# Side-chain replacements in a nanobody against an addiction module antitoxin

The target is an addiction module antitoxin from Bacteroidota.

Target sequence: MMNEDDESQEFLYTIIPTSIYKKELKKYKKQPKKFDKIEKIVQILMEKGSEGIPFDRYPHLLTGNYKGCMECHIEPDLLLIWKQYEEEKLIILNRVGTHSELFN

Starting nanobody, numbered sequentially: QVQLQESGGGLVQPGGSLTLSCAASGYTSSLVIMGWFRQAPGKENEGVAAISLDDGITTYADSVKGRFTISRDNAKDTVYLRMNSLKPEDTAIYYCASIDRSASDDSLFKYWGQGTQVTVSS

Co-folded model of the target and the binder:
């Protein structure tokens, strides 16, 4: 079953949410399916960083106001934006929300 | 409903080039991303390239960076995959797929084409 329980889970990156991210996340805490999906992606970021995000989540670099940040799709219209600092092994969670909320 | 139709596959020698096309038809106004996946014999489906229909931002699998270019037609719901410097390991059925903004299920890429065969062989 969970035969790999003996191995400690290794986290390559420290995750720090912004205050805006924390505010936006609150509405999803009332929506268990969406919250679970968000937390699964954040877990991948913590364990493997941006490179661990599956292709079918459409991970990509942003331009404009979010230049240097990465984005992926948790659902078609539920997005996560973060910035990875590779030397520091740090990921800042910037935003989570719909396309209109994040790019309006 | 959205239909995706691929074209442009074929047989090519190593080092050669092909351009694939994918045309979307039907209720395409809610499509936000189109991309390409491929499946080689005996292997799992893998992502190749994708482009946002809204802002044109692209992403590529590491194995194709610098060799493949995805682009879109601003006037139509069509995307292209220009494949240069083709290698035998690029041999696969290439599938066009798209993400619909309004879908709420777990699968992001909801619509899929039937696939087009690309064979890279001497």
């Amino acid at each position: 079953m969970m035969n790999e329980d003996d191995e400690s889970q290794e986290f390559l990156y420290t995750i720090i949410p912004t205050s805006i991210y924390k505010k936006e996340l609150k509405k999803y805490k009332k929506q268990p399916k969406k919250f679970d999906k968000i937390e699964k992606i954040v877990q991948i970021l913590m364990e493997k960083g941006s490179e661990g995000i599956p292709f079918d989540r459409y991970p990509h670099l942003l331009t404009g106001n979010y230049k240097g940040c990465m984005e992926c799709h948790i659902e078609p219209d539920l997005l996560l934006i973060w910035k990875q600092y590779e030397e520091e092994k740090l990921i800042i969670l910037n935003r989570v929300g719909t396309h209109s909320e994040l790019f309006n | 409903q959205v239909q995706l139709q691929e074209s442009g596959g074929g047989l090519v020698q190593p080092g050669g080039s092909l351009t694939l096309s994918c045309a979307a038809s039907g209720y395409t106004s809610s499509l936000v991303i189109m991309g390409w996946f491929r499946q080689a014999p005996g292997k799992e489906n893998e992502g190749v390239a994708a482009i946002s229909l809204d802002d044109g931002i692209t992403t590529y699998a590491d194995s194709v960076k610098g060799r493949f270019t995805i682009s879109r037609d601003n006037a139509k719901d069509t995307v292209y995959l220009r494949m240069n410097s083709l290698k035998p390991e690029d041999t696969a059925i290439y599938y066009c797929a798209s993400i619909d903004r309004s879908a709420s299920d777990d699968s992001l890429f909801k619509y899929w084409g039937q696939g087009t065969q690309v064979t890279v062989s001497s």

All structures and outcomes here are computed predictions, and none is a laboratory measurement.

(1) The first mutant combines I57V in CDR2 with L108M in CDR3. Binder Ile57 makes a backbone hydrogen bond to target Tyr58 and touches His60, while binder Leu108 lies against target Arg57, His73, Glu75 and Pro76. With both replacements installed, the nanobody is predicted to be an equivalent binder, and the starting design is kept. Both new residues preserve these contacts, probably because they remain hydrophobic and of similar size.

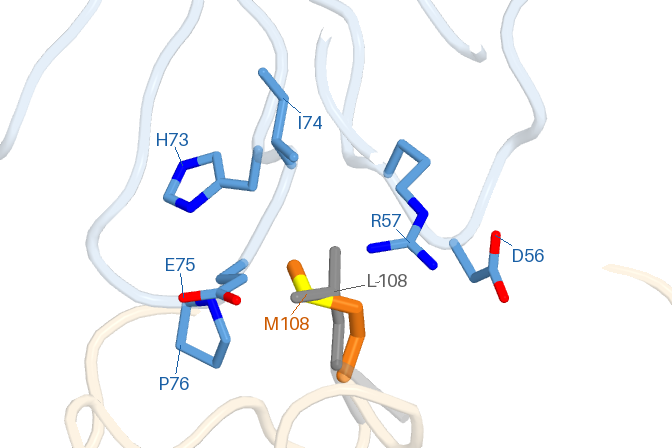
L108M beside target Arg57, His73, Glu75 and Pro76, with the old side chain gray, the new one orange and target residues blue. Throughout, dashed lines are the polar contacts of just the one model drawn; some don't hold up in repeat predictions, and the text doesn't count them.

(2) S107N replaces a CDR3 serine that has no steady contact with the target. In the prediction it seems to leave affinity intact, and it is not retained. Asparagine finds no partner either, so the exchange of small polar residues probably goes unnoticed at the interface.

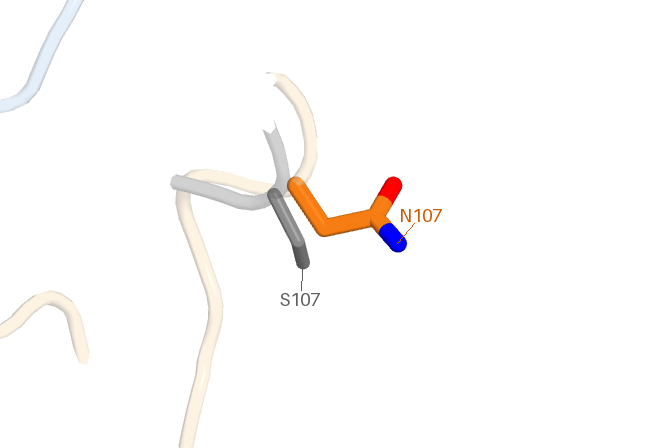
S107N, with no target residue close enough to be drawn.

(3) S104R puts a long, positive side chain in place of another CDR3 serine without a target partner. As modelled, it is a non-event for binding and is set aside. Arg104 makes no lasting contact, and binder Ile99 loses its packing against target Pro76 at no evident cost.

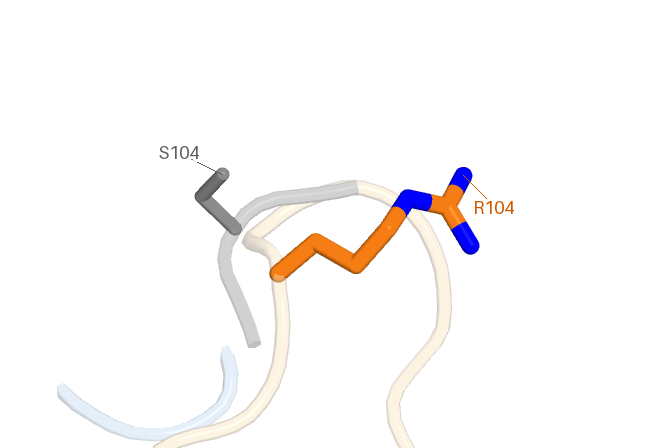
S104R, with no target residue in range.

(4) I51F enlarges a CDR2 isoleucine that only grazes target Tyr58. If it is introduced, binding is expected to weaken, so Ile51 stays. The mutant cannot be placed on the target with confidence. This position usually faces into the nanobody fold, where an aromatic ring may distort CDR2.

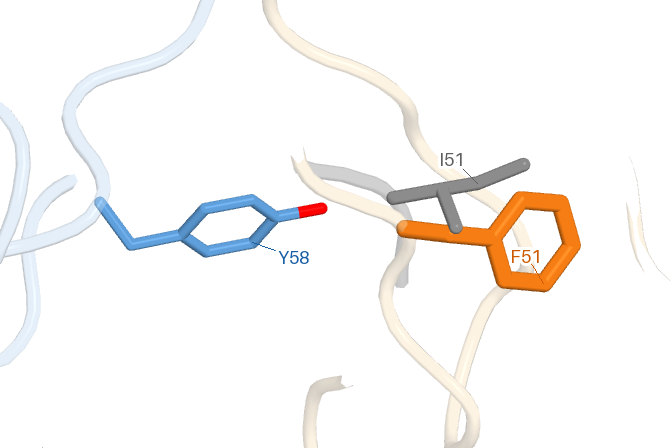
I51F near target Tyr58.

(5) D54H removes a negative charge from a CDR2 position that makes no stable target contact. Predicted binding by this mutant resembles that of the best design so far, which stands. Histidine is no more engaged than aspartate, suggesting that this charge matters little.

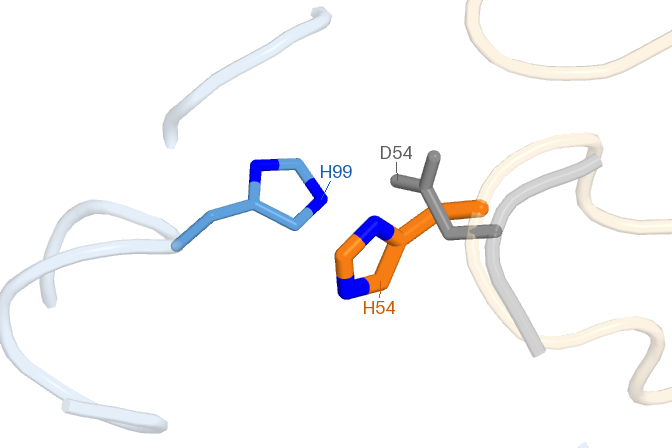
D54H, shown with target His99.

(6) L108H replaces the CDR3 leucine that rests on target Arg57, His73, Glu75 and Pro76. It is a predicted setback and is dropped. No reliable binding pose emerges. Since methionine is tolerated, this patch probably prefers a nonpolar partner, which can pack against the rings and the hydrocarbon stems of its charged residues.

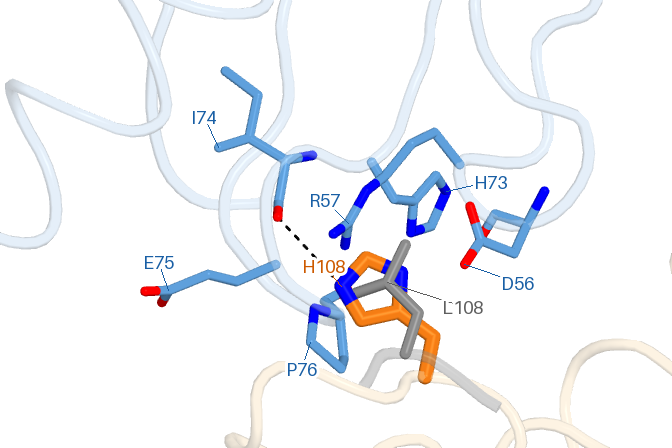
L108H among target Arg57, His73, Glu75 and Pro76.

(7) I33V trims a methyl group from the CDR1 residue that touches target Tyr58 and His73. With I33V installed, the nanobody is predicted to be a superior binder, and it becomes the best design so far. Val33 keeps the contact with Tyr58 and gives up His73. The contacts alone do not explain the gain, although a smaller side chain may relieve crowding.

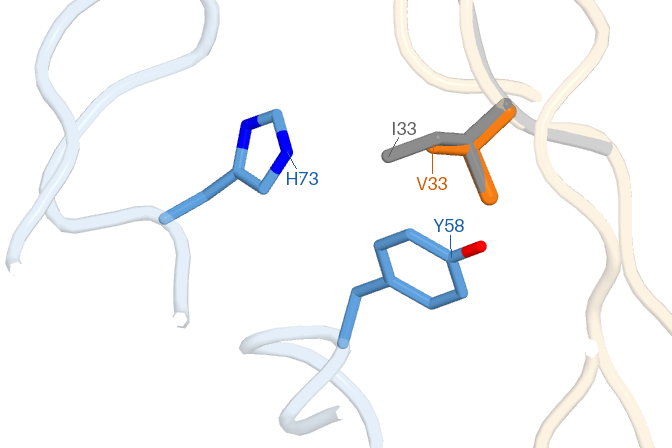
I33V beside target Tyr58 and His73.

(8) S52P alters a CDR2 serine that both packs against target Tyr58 and makes a backbone hydrogen bond to it. The replacement seems to diminish predicted affinity and is discarded. Pro52 still touches Tyr58, but the hydrogen bond is gone, and binder Ile57 shifts from target His60 to Leu61 and Thr63. Proline has no hydrogen bond donor and restricts the backbone, which could account for both changes.

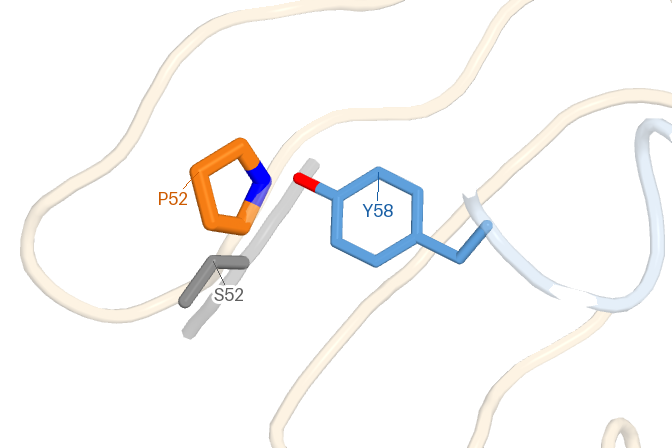
S52P next to target Tyr58.

(9) S52Y and D105W introduce two large aromatic residues. Binder Ser52 holds the hydrogen bond to target Tyr58, whereas Asp105 in CDR3 only brushes target Pro76. By the computed result, the pair is a large loss for binding, and neither is kept. The complex has no dependable arrangement. Tyrosine may be too bulky for the close approach to Tyr58, but its effect cannot be separated from that of tryptophan.

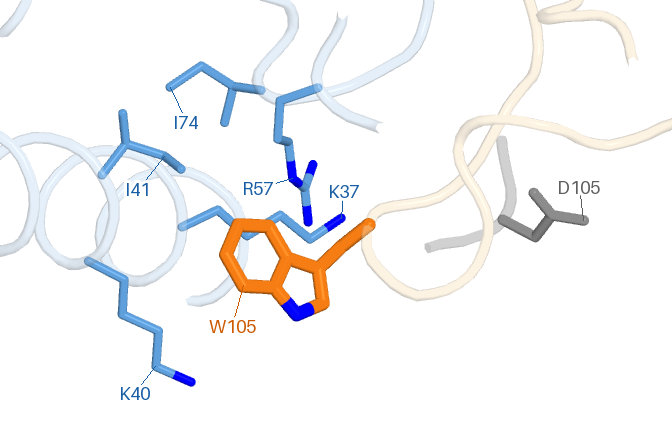
D105W laid onto the earlier design's pose, near target Lys37, Lys40, Ile41, Arg57 and Ile74.

(10) A50F and A103V enlarge two alanines. Ala50 in CDR2 sits against target Phe55 and Tyr58, and Ala103 in CDR3 lightly touches target Pro76. If both are introduced, binding is expected to weaken greatly, so the I33V design remains in place. The mutant's position on the target is uncertain. A phenyl ring plausibly cannot fit where a methyl group already meets two aromatic residues, although this mutant does not isolate A50F.

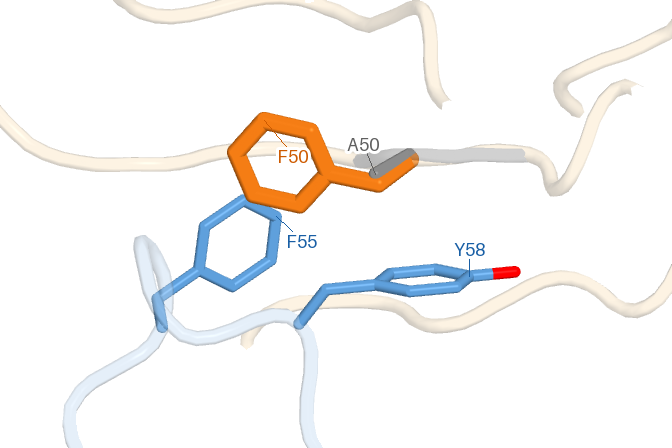
A50F laid onto the earlier design's pose, with target Phe55 and Tyr58.

(11) D105G and L108I both lie in CDR3, where Asp105 skims target Pro76 and Leu108 covers target Arg57, His73, Glu75 and Pro76. Predicted binding by this mutant surpasses that of the best design so far, and both replacements are carried forward. Ile108 packs against His73 and Glu75, while Gly105 lightly touches target Lys37, Glu75 and Pro76. Binder Ile99 gains target His73 and binder Arg101 gains target His99, although binder Thr59 loses its hydrogen bond to the backbone of target Pro59. A flexible glycine and a differently branched hydrophobe may together let the loop settle more favorably.

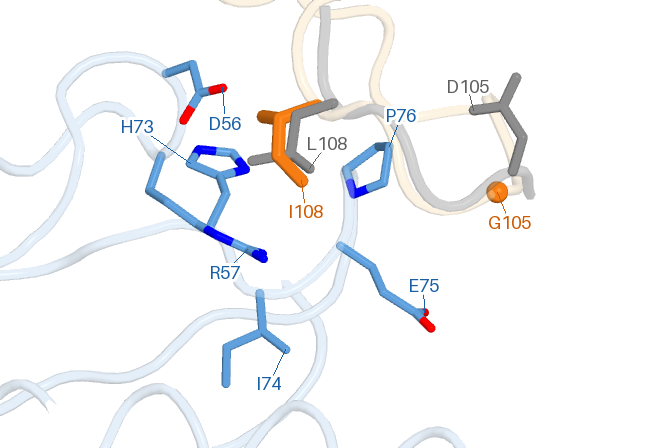
L108I and D105G, with target Arg57, His73, Glu75 and Pro76.

(12) A103Y and F109R change two CDR3 residues: Ala103, which now rests on target Pro76, and Phe109, which lies against target Asp56. The pair is a major predicted setback and is rejected. No trustworthy pose is found, so nothing indicates that the new arginine pairs with Asp56. Loss of aromatic packing, crowding by the tyrosine, or both could be responsible.

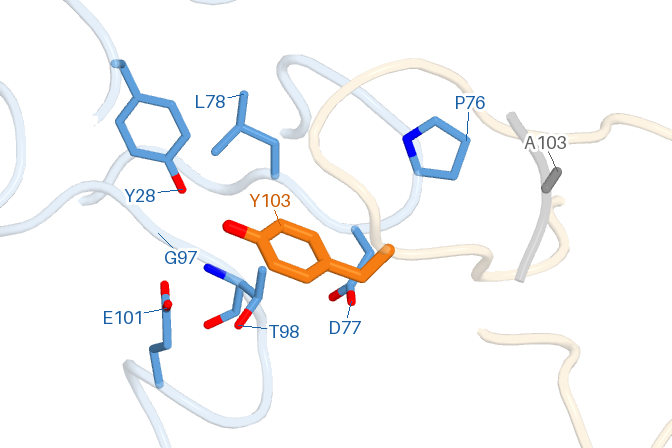
A103Y laid onto the earlier design's pose, near target Tyr28, Pro76, Asp77 and Leu78.

(13) R101A and S104D make CDR3 more negative. Binder Arg101 contacts target Asp77 and His99, while binder Ser104 has no regular partner. With both installed, the nanobody is predicted to be an inferior binder, and neither is retained. Ala101 scarcely reaches target Pro76 and Asp77, and Asp104 stays unengaged. Losing a long, positive side chain beside acidic Asp77 is a likely cause, though the added negative charge may contribute.

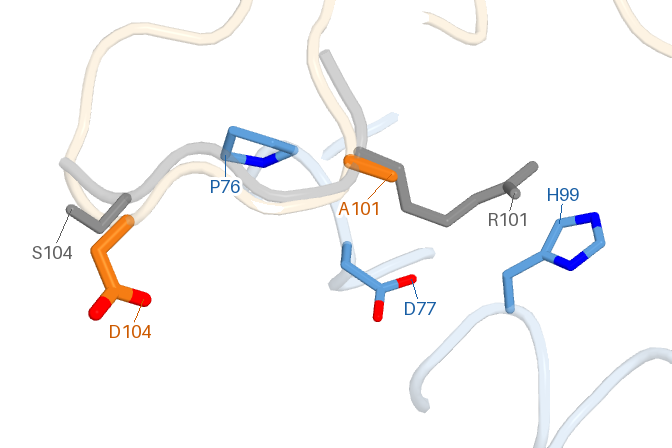
R101A and S104D, with target Pro76, Asp77 and His99.

(14) I51L changes the CDR2 residue at the edge of target Tyr58, and G105D restores aspartate where the CDR3 glycine grazes target Lys37, Glu75 and Pro76. Together they seem to diminish computed affinity and are not adopted. Leu51 still brushes Tyr58, while Asp105 keeps only a faint contact with Pro76. These small differences explain little. The cost may lie in reduced CDR3 flexibility or altered packing beneath CDR2.

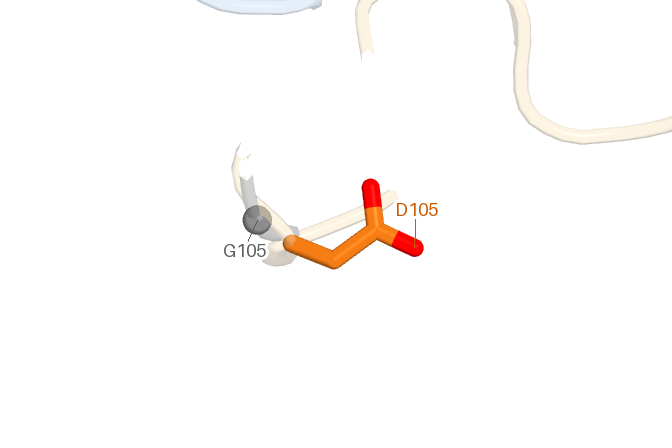
G105D, with no target residue near enough to appear.

(15) A103V and K110N both fall in CDR3, where Ala103 packs against target Pro76 and Lys110 has no steady contact. As modelled, the pair is a gain for binding and gives the new best design so far. Val103 and Asn110 each touch Pro76 only lightly, so the contacts do not explain the gain or assign it to either. The acceptance of valine here, albeit in a changed loop, points toward A50F as the problem in mutant 10.

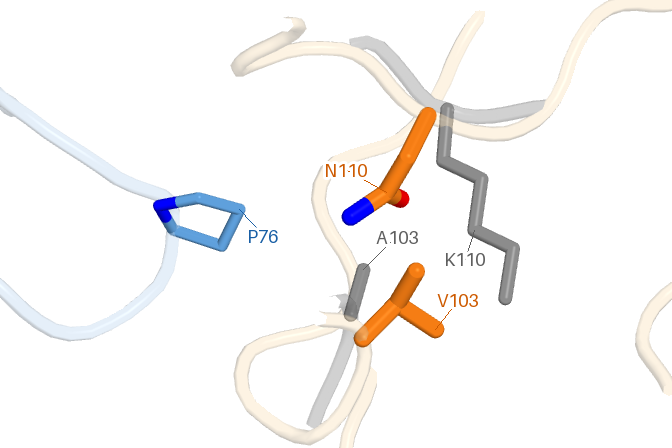
A103V and K110N near target Pro76.

(16) T28I and V32I place isoleucine at two CDR1 positions that lack consistent target contacts. If they are introduced, binding is expected to stay about the same, and they are left out. Ile28 remains free, and Ile32 just reaches target His73. Binder Ile99 trades target His73 for Tyr58, while binder Ser52 and Thr59 stop packing against that tyrosine. Contacts appear to be redistributed without net benefit.

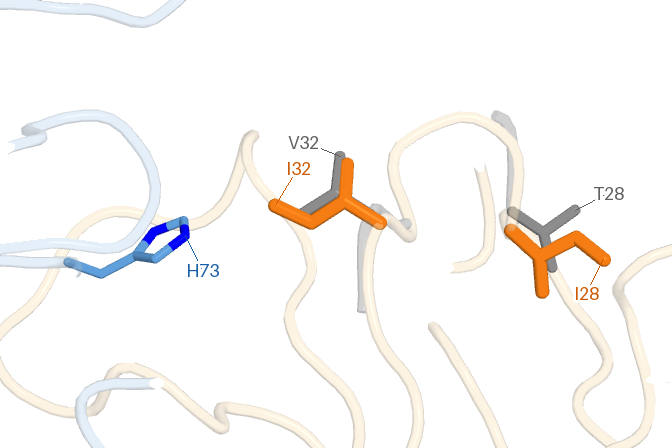
V32I and T28I, shown with target His73.

(17) I51V shortens the CDR2 isoleucine that marginally contacts target Tyr58. Predicted binding by this mutant resembles that of the best design so far, and Ile51 is kept. Valine makes the same slight contact. Set beside phenylalanine and leucine, it suggests that a β-branched residue best supports CDR2 here, although leucine appears only in a double mutant.

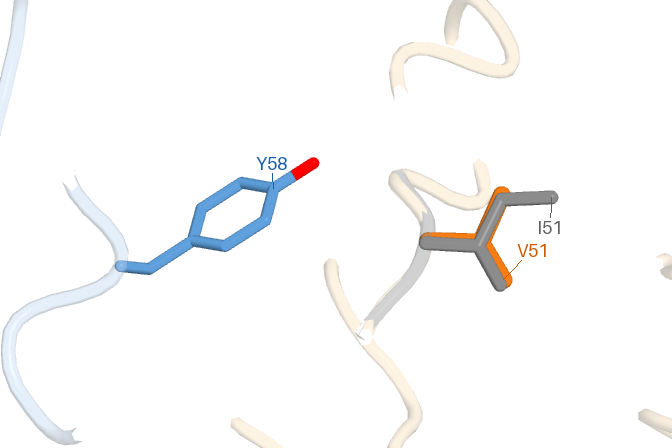
I51V near target Tyr58.

The best design overall is mutant 15, which carries I33V, A103V, D105G, L108I and K110N. It is predicted to bind far better than the starting nanobody, and its interface is modelled with confidence.

Final sequence: QVQLQESGGGLVQPGGSLTLSCAASGYTSSLVVMGWFRQAPGKENEGVAAISLDDGITTYADSVKGRFTISRDNAKDTVYLRMNSLKPEDTAIYYCASIDRSVSGDSIFNYWGQGTQVTVSS

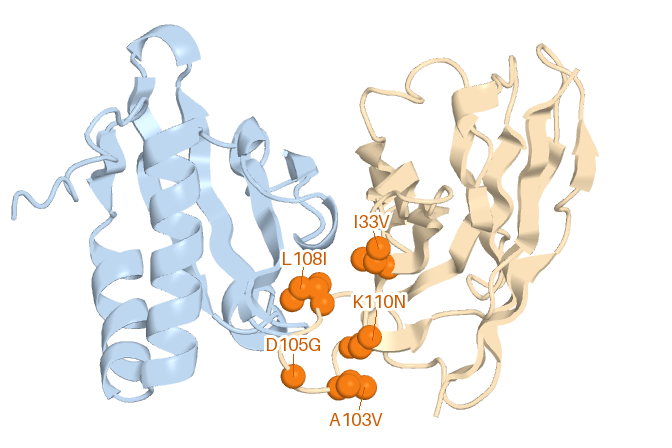
The whole final complex, with the target pale blue, the binder pale orange and side chains that differ from the start as orange spheres.

The predictions favor a binder that engages two patches on this target. At the first, binder Val33, Ala50, Ser52 and Thr59 surround target Tyr58, which also forms backbone hydrogen bonds with binder Ser52 and Ile57. Binder Phe37, Ala50 and Thr59 cover target Phe55, and binder Phe37 and Phe109 lie against target Asp56. This patch appears to suit valine at binder position 33, small residues at 50 and 52, β-branched residues at 51 and 57, and retained aromatics at 37 and 109.

At the second patch, binder Ile99 meets target His73 and Pro76, and binder Ile108 meets target Arg57, His73 and Glu75. Salt bridges join binder Arg101 to target Asp77 and binder Asp106 to target Lys37. The predictions favor keeping these charges, with Ile108 accompanied by Gly105 and Val103 by Asn110 in the binder.

They disfavor proline at binder position 52, phenylalanine at 51 and histidine at 108. On the weaker evidence of double mutants, they also disfavor removing Arg101 or Phe109 and placing large aromatics at 50, 52, 103 or 105. The replacements tried at 28, 32, 54 and 107, and arginine at 104, offer no predicted benefit.